The target is pyridoxamine 5'-phosphate oxidase from Nocardioides.

Target sequence: MTSFWLFATGDPADRVEPMGTPVRVIALPDGRLGFATRWSGELCRRIGDGTTVTLQPPTGPADLVTGTATVARSGRWYDEVRGRLRSTGGPLDRWRLRRTDAVVLVEPAQPSIDRT

Starting minibinder: DKDKLTYYLNLKAPDLGGYYLLSRFDPKTKEWKLYKVKKSRVDKYKEKYDKKDNAYIVKIPKKYQ

Computed backbone of the complex, before any changes:
């Protein structure tokens, strides 16, 4: 089981400010990453179609993925992500999954910035 | 340096307008965590590139925590 942190665009701050929401991520055959969440939650309110999001695996920043998010409420990929989350999780994970009704699909992007 | 904390600015991290997304390993929880930090502060404290993490090392004084 792998946990990632999701980061959405936010306002500037004068202090170092922690970010991110823990999520369970499934790698899909088409190269996208997927995770389940609540449609009415704060995370989905920050994500519109085409929103840039970042996923950092628990292994650290070397494998960090930045990409474009879309939200599915039904259909093949919604079912695929939720099915794989159900089959790979324990009882607590399956209970948490029942509380979700949306899937975020992340299309990895090419690096777009120079952080000099 | 015991007065600074070490962060990493990964080259794949997104441009977030007025700030960067940084990573730091939290020794208490033993997890990597994400932070947003305004660009001027990152630029001031950015140091050398770390090939292992594909990221610049950024050492920020603890007073900004």
């Amino acid at each position: 089981m792998t946990s990632f942190w999701l980061f959405a665009t936010g306002d500037p701050a004068d202090r170092v400010e922690p970010m991110g929401t823990p999520v369970r991520v499934i790698a899909l055959p088409d190269g996208r990453l997927g995770f389940a969440t609540r449609w009415s939650g704060e995370l989905c309110r920050r994500i519109g179609d085409g929103t840039t999001v970042t996923l950092q695996p628990p292994t650290g920043p070397a494998d960090l993925v930045t990409g474009t998010a879309t939200v599915a409420r039904s259909g093949r990929w919604y079912d695929e992500v939720r099915g794989r989350l159900r089959s790979t999780g324990g009882p607590l994970d399956r209970w948490r999954l029942r509380r979700t009704d949306a899937v975020v699909l992340v299309e990895p992007a090419q690096p777009s910035i120079d952080r000099t | 340096d015991k007065d600074k904390l070490t962060y990493y600015l990964n080259l794949k991290a997104p441009d977030l307008g007025g700030y960067y997304l940084l990573s730091r390993f939290d020794p208490k929880t033993k997890e990597w965590k994400l932070y947003k930090v305004k660009k001027s502060r990152v630029d001031k404290y950015k140091e050398k590139y770390d090939k292992k993490d594909n990221a610049y090392i950024v050492k920020i004084p603890k007073k900004y925590q």

All structures and binding effects described here are computed predictions, and however plausible, none has been measured.

## Step 1: W32Y and Y35F

Both substitutions fall on the binder's third strand, where W32 rests on target G60 and P61, and Y35 on target V16, E17 and P18. The predicted effect is negative, and the variant finds no reliable pose. A smaller ring at 32 or the missing hydroxyl at 35 could be responsible.

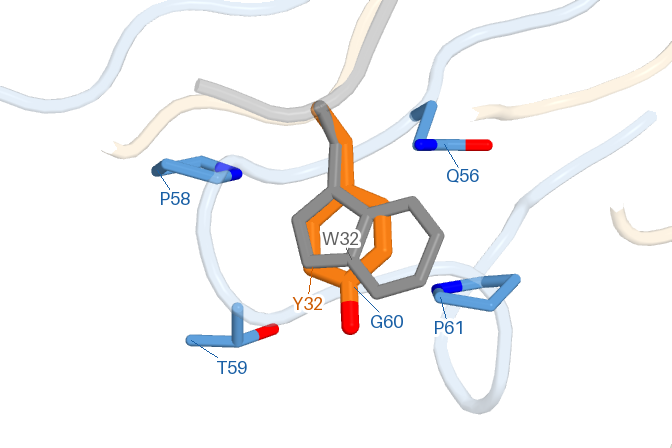
W32Y near target G60 and P61, with the old side chain gray, the new one orange and target residues blue. In every panel, a dashed line is a polar contact in that particular model; the text counts only contacts that most of the models share.

## Step 2: K46T and K52M

These substitutions replace two binder loop lysines: K46 has no lasting target contact, and K52 only grazes target A62. Predicted binding is essentially unchanged, and the starting design remains the running best. Neither new side chain engages the target, which probably explains the indifference, although a few contacts rearrange elsewhere.

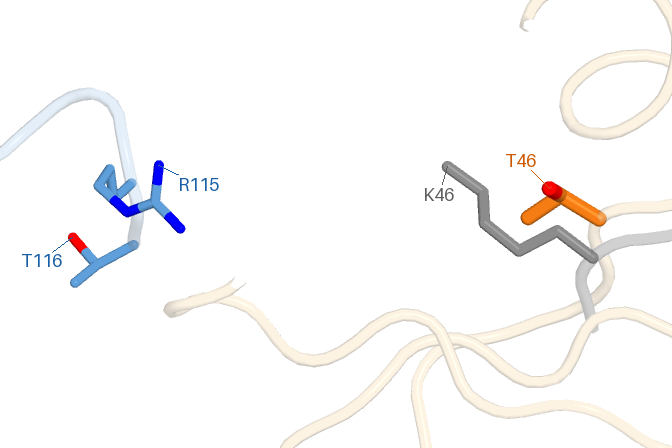
K46T with target R115 and T116.

## Step 3: S23N and W32N

S23, on the binder's second strand, hydrogen-bonds to target Q56 and touches target P61, which W32 also covers. With asparagine at both positions, the design is predicted to bind more weakly. No convincing pose emerges. Asparagine may be too long for the serine's place, or too small and polar for the tryptophan's.

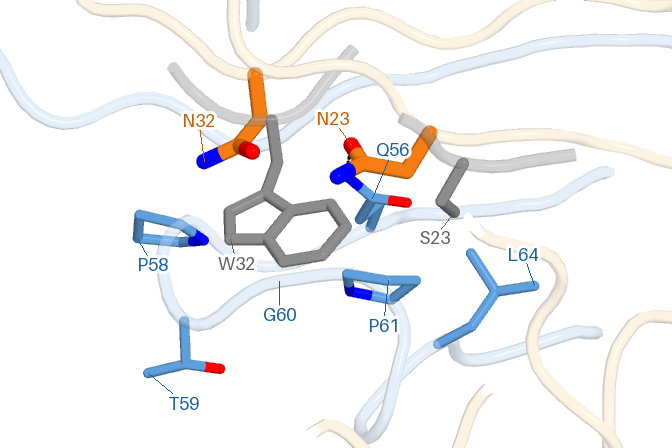
S23N and W32N near target Q56, G60 and P61.

## Step 4: L34F

L34, on the third strand, leans on target W5 and Q56 and makes a backbone hydrogen bond with target M19. The variant is a better predicted binder and becomes the running best.

F34 keeps that backbone bond and settles against target L6, A8, M19, T54, Q56 and L64. Its broad ring probably fills this largely nonpolar patch more completely than leucine can. The pose also shifts: binder Y8, L16 and K33 meet target P61, G10 and P18 respectively, while binder Y7 and Y35 leave target V16.

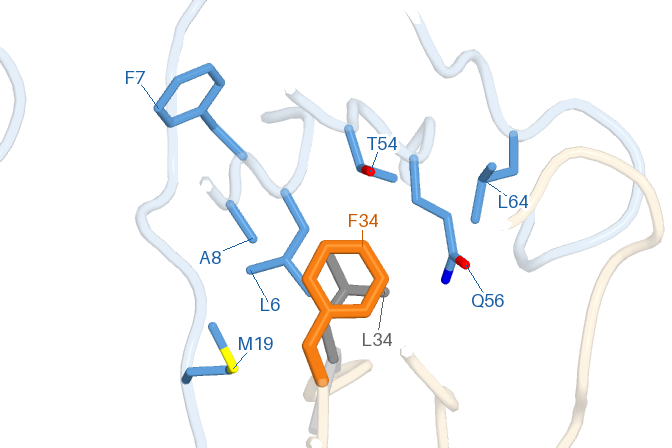
L34F among target L6, A8, M19, T54, Q56 and L64.

## Step 5: Y8R and K33I

Binder Y8, on the first strand, now lies against target P61, and K33, on the third, against target P18. Here the predicted effect is strongly negative, with no dependable pose. Aromatic rings sit well on proline, so losing Y8 is a plausible cause, but branched isoleucine might also fit poorly at 33.

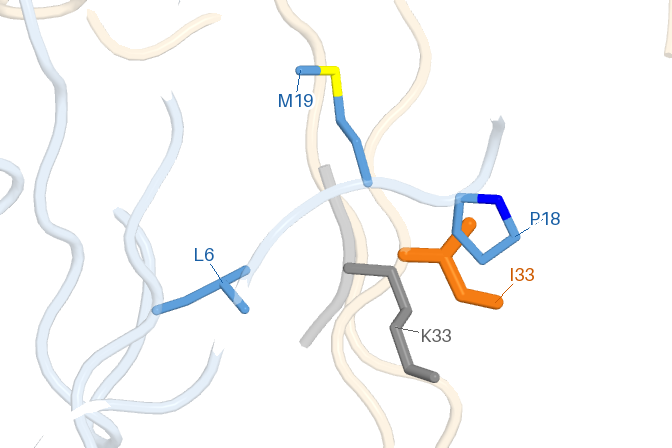
K33I near target P18 and M19, overlaid on the earlier design's pose.

## Step 6: W32M

This time the tryptophan covering target G60 and P61 is replaced on its own. The result is a much poorer predicted binder, without a settled pose. Methionine is hydrophobic but narrow and flexible, suggesting that this loop needs a broad, flat partner. That would also fit the earlier tyrosine and asparagine variants.

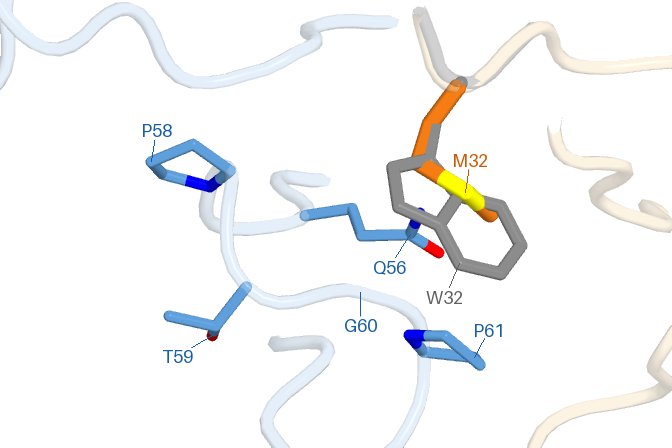
W32M near target G60 and P61, overlaid on the earlier design's pose.

## Step 7: N10F and Y49E

N10, on the binder's first strand, hydrogen-bonds to the backbone of target P61 and touches target L64. Y49, on the fourth strand, makes no persistent target contact. The pair is predicted to bind far more weakly, and its placement is uncertain. Phenylalanine cannot supply the hydrogen bond, though glutamate at 49 could also unsettle the binder's fold.

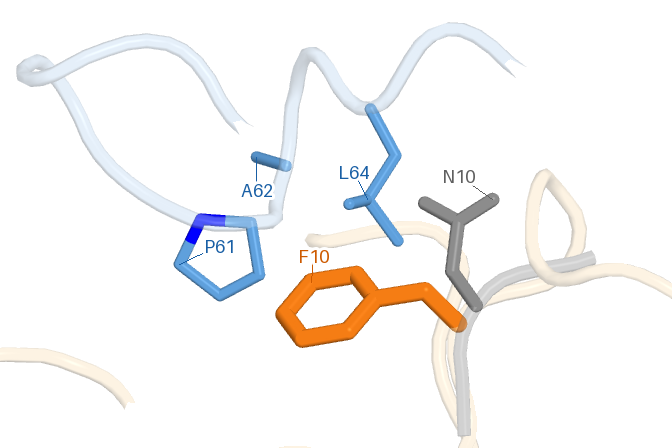
N10F beside target P61, A62 and L64.

## Step 8: Y35W

In the running best, binder Y35 sits against target E17 and P18. Enlarging it has a sharply negative predicted effect. With no trustworthy pose to inspect, the cause is unclear, but the double ring may be too bulky where this strand meets the target loop.

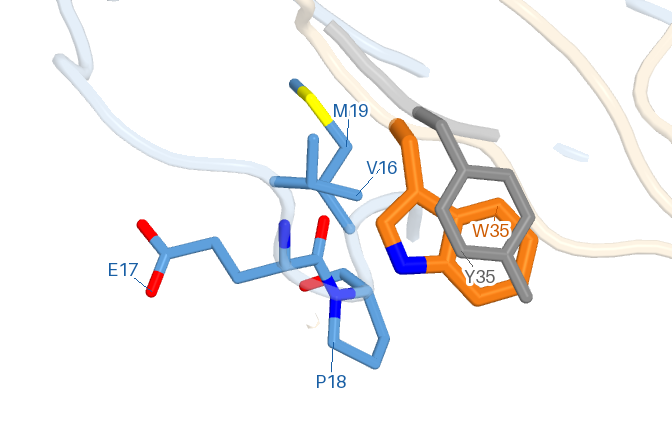
Y35W alongside target V16, E17, P18 and M19.

## Step 9: N10V

Binder N10, which bonds to the target P61 backbone and touches target L64, now changes alone. The valine variant is a far poorer predicted binder and has no well-defined pose. Valine is close to asparagine in size, so the missing polar amide is a likelier explanation than bulk.

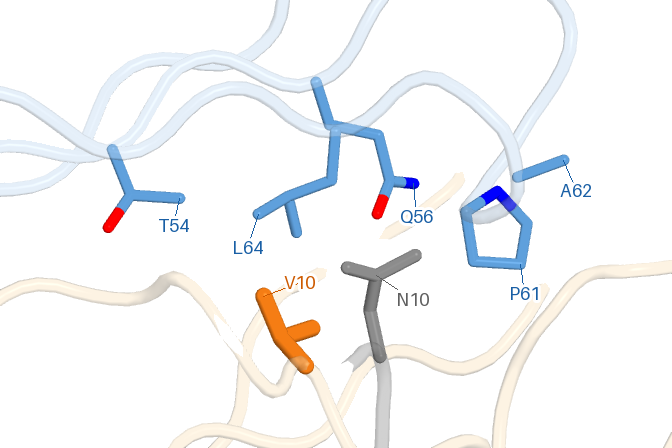
N10V near target P61, A62 and L64, overlaid on the earlier design's pose.

## Step 10: L11F and W32H

Binder L11 is a loop residue with no regular target contact, while W32 covers target G60 and P61. Together, the substitutions are predicted to weaken binding, and the pose is unresolved. Histidine's small ring may cover too little of the loop, in keeping with the other replacements at 32, but L11F could contribute.

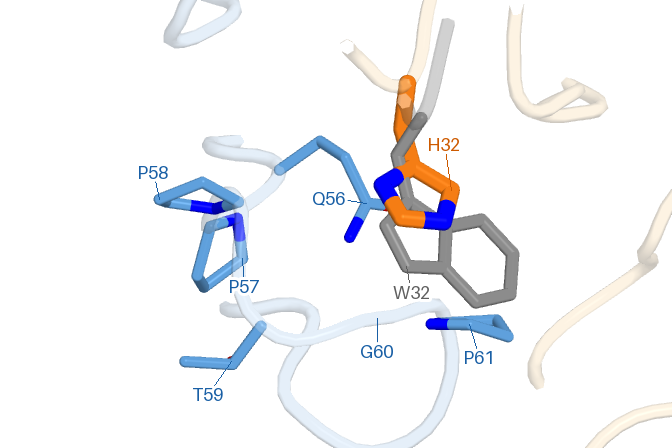
W32H near target T59, G60 and P61.

## Step 11: Y19S and V37I

Y19, on the binder's second strand, just brushes target P12, and V37, on the third, no longer has a stable target contact. This design is predicted to bind more tightly, so both substitutions pass into the running best.

Neither new residue touches the target consistently, and binder K36 loses a hydrogen bond to the target D11 backbone. The contacts do not explain the gain or show which substitution earns it.

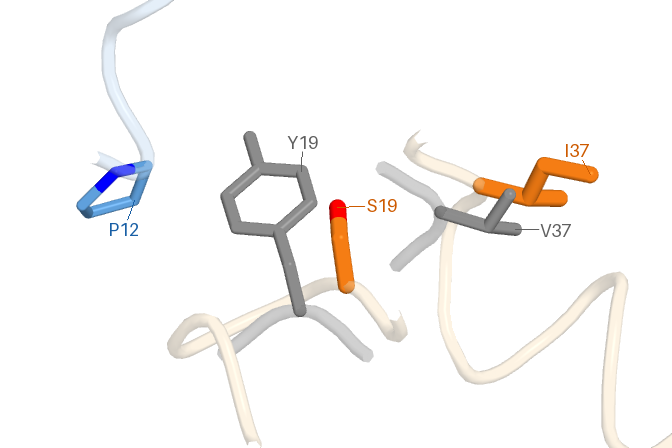
Y19S and V37I, shown with target P12.

## Step 12: K12S and F34Y

Binder K12, in a loop, hydrogen-bonds to target T66 through its backbone, and F34 fills the patch around target L6, A8, M19 and L64. The predicted effect is heavily negative, leaving no credible pose. Serine could in principle keep the backbone bond, so suspicion falls on burying tyrosine's hydroxyl among nonpolar groups, though neither substitution is tested alone.

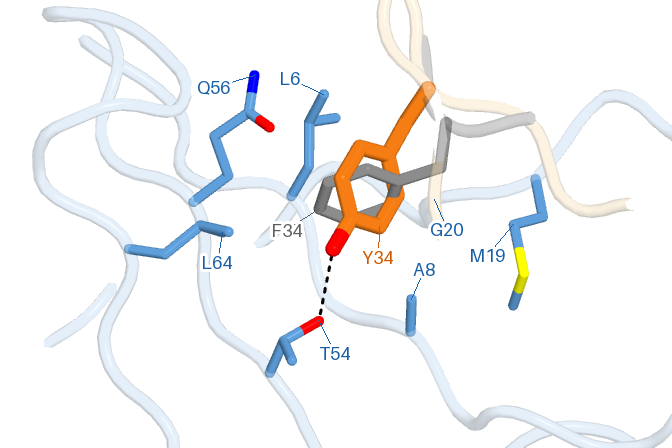
F34Y among target L6, A8, M19, T54, Q56 and L64.

## Step 13: N10I

Isoleucine takes the place of the binder asparagine that bonds to the target P61 backbone and touches target L64. The design is predicted to bind more weakly.

I10 nestles against target P61 and L64, but the hydrogen bond is gone. The pose shifts, with binder P14 and L21 leaving target T54, and binder L16 leaving target G10. As with phenylalanine and valine, nonpolar contact seems an inadequate replacement for a bond that may hold the binder in position.

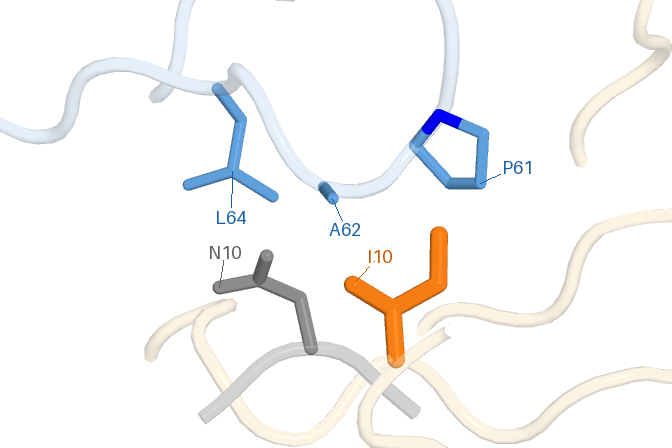
N10I beside target P61, A62 and L64.

## Step 14: P14L

Binder P14 sits in the loop after the first strand, against target T54. Leucine here makes a much poorer predicted binder, with no clear pose. Proline restricts the backbone, so it may hold this loop in a shape that suits the target.

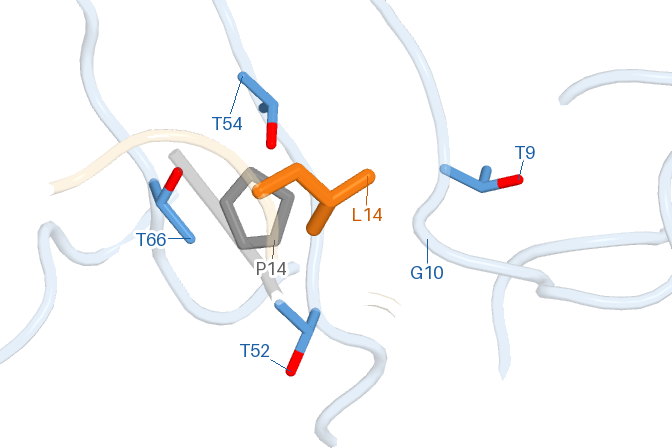
P14L near target T52, T54 and T66, overlaid on the earlier design's pose.

## Step 15: L16F

In the same binder loop, L16 lies against target G10. The variant is predicted to bind far more weakly, and no firm pose is found. Contact with glycine means a close approach to the target backbone, which may leave too little room for a rigid ring.

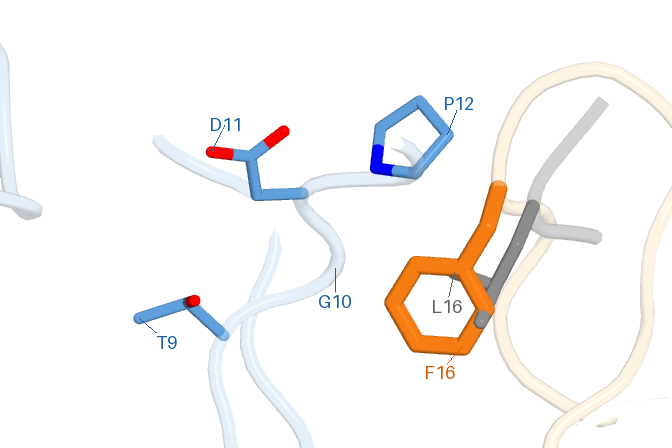
L16F near target T9, G10 and D11, overlaid on the earlier design's pose.

## Step 16: K33Y and D53W

Binder K33 touches target P18, while D53, in a loop, touches target P61 and makes a backbone hydrogen bond with target A62. The predicted effect is positive, and the running best takes on both substitutions.

Y33 stays on target P18. W53 keeps the backbone bond and covers target G60 as well as P61, and binder N10 and S23 regain contact with that proline. Both substitutions swap a charge for an aromatic face beside proline, a likely source of the gain, though their shares cannot be separated.

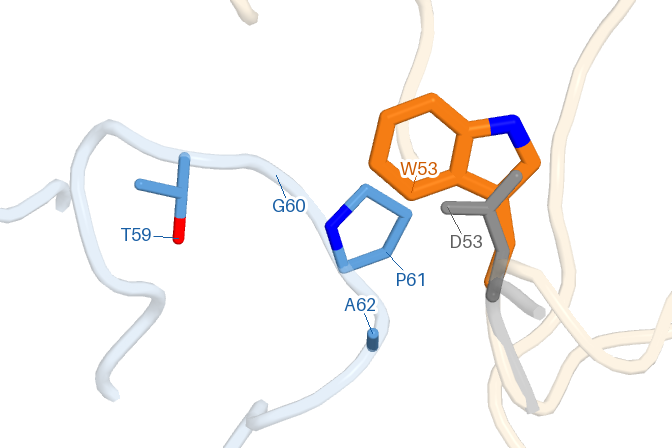
D53W beside target T59, G60, P61 and A62.

## Step 17: L21P and K52A

L21, on the binder's second strand, rests on target T54, and loop residue K52 skims target A62. This variant is a poorer predicted binder and is set aside.

Binder P21 only grazes target M19, and A52 stays marginal. Binder Y33 loses target P18, and F34 loses target F7, although binder Y7 and K36 pick up contacts. Proline lacks a backbone NH and may distort the strand, making it the likelier cause.

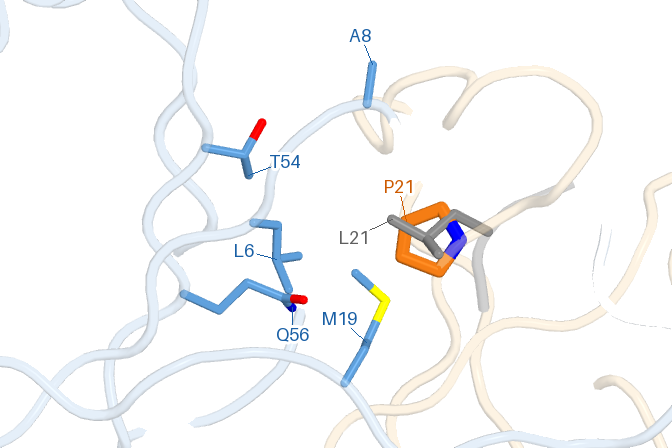
L21P near target M19, T54 and Q56.

## What the target wants

The best design overall comes from step 16 and carries Y19S, K33Y, L34F, V37I and D53W. It is predicted to bind far more tightly than the starting design, with a confidently modelled interface.

Final sequence: DKDKLTYYLNLKAPDLGGSYLLSRFDPKTKEWYFYKIKKSRVDKYKEKYDKKWNAYIVKIPKKYQ

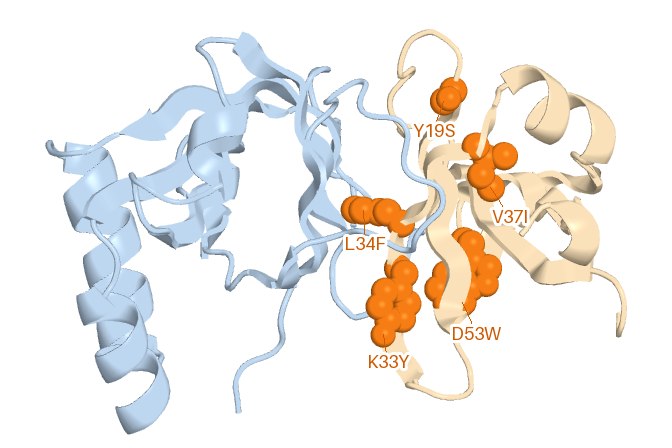
The final complex, with the target pale blue, the binder pale orange and side chains that differ from the start as orange spheres.

The predictions favor phenylalanine at binder position 34, filling the patch around target L6, F7, A8, M19 and L64. They also favor aromatic faces on the target's prolines: binder Y8, W32 and W53 around P61, and binder Y33 and Y35 on P18. Support is firmest for F34, W32 and Y35, each compared through a single substitution.

Binder position 10 appears to need a hydrogen-bond donor such as asparagine for the target P61 backbone. The best design also keeps binder S23 bonded to target Q56, binder P14 and L21 on target T54, and binder L16 on target G10.

The models argue against smaller side chains at 32, nonpolar ones at 10, extra bulk at 16 or 35, and leucine at 14. Less certainly, since each came paired with another substitution, they discourage a hydroxyl at 34 and proline at 21.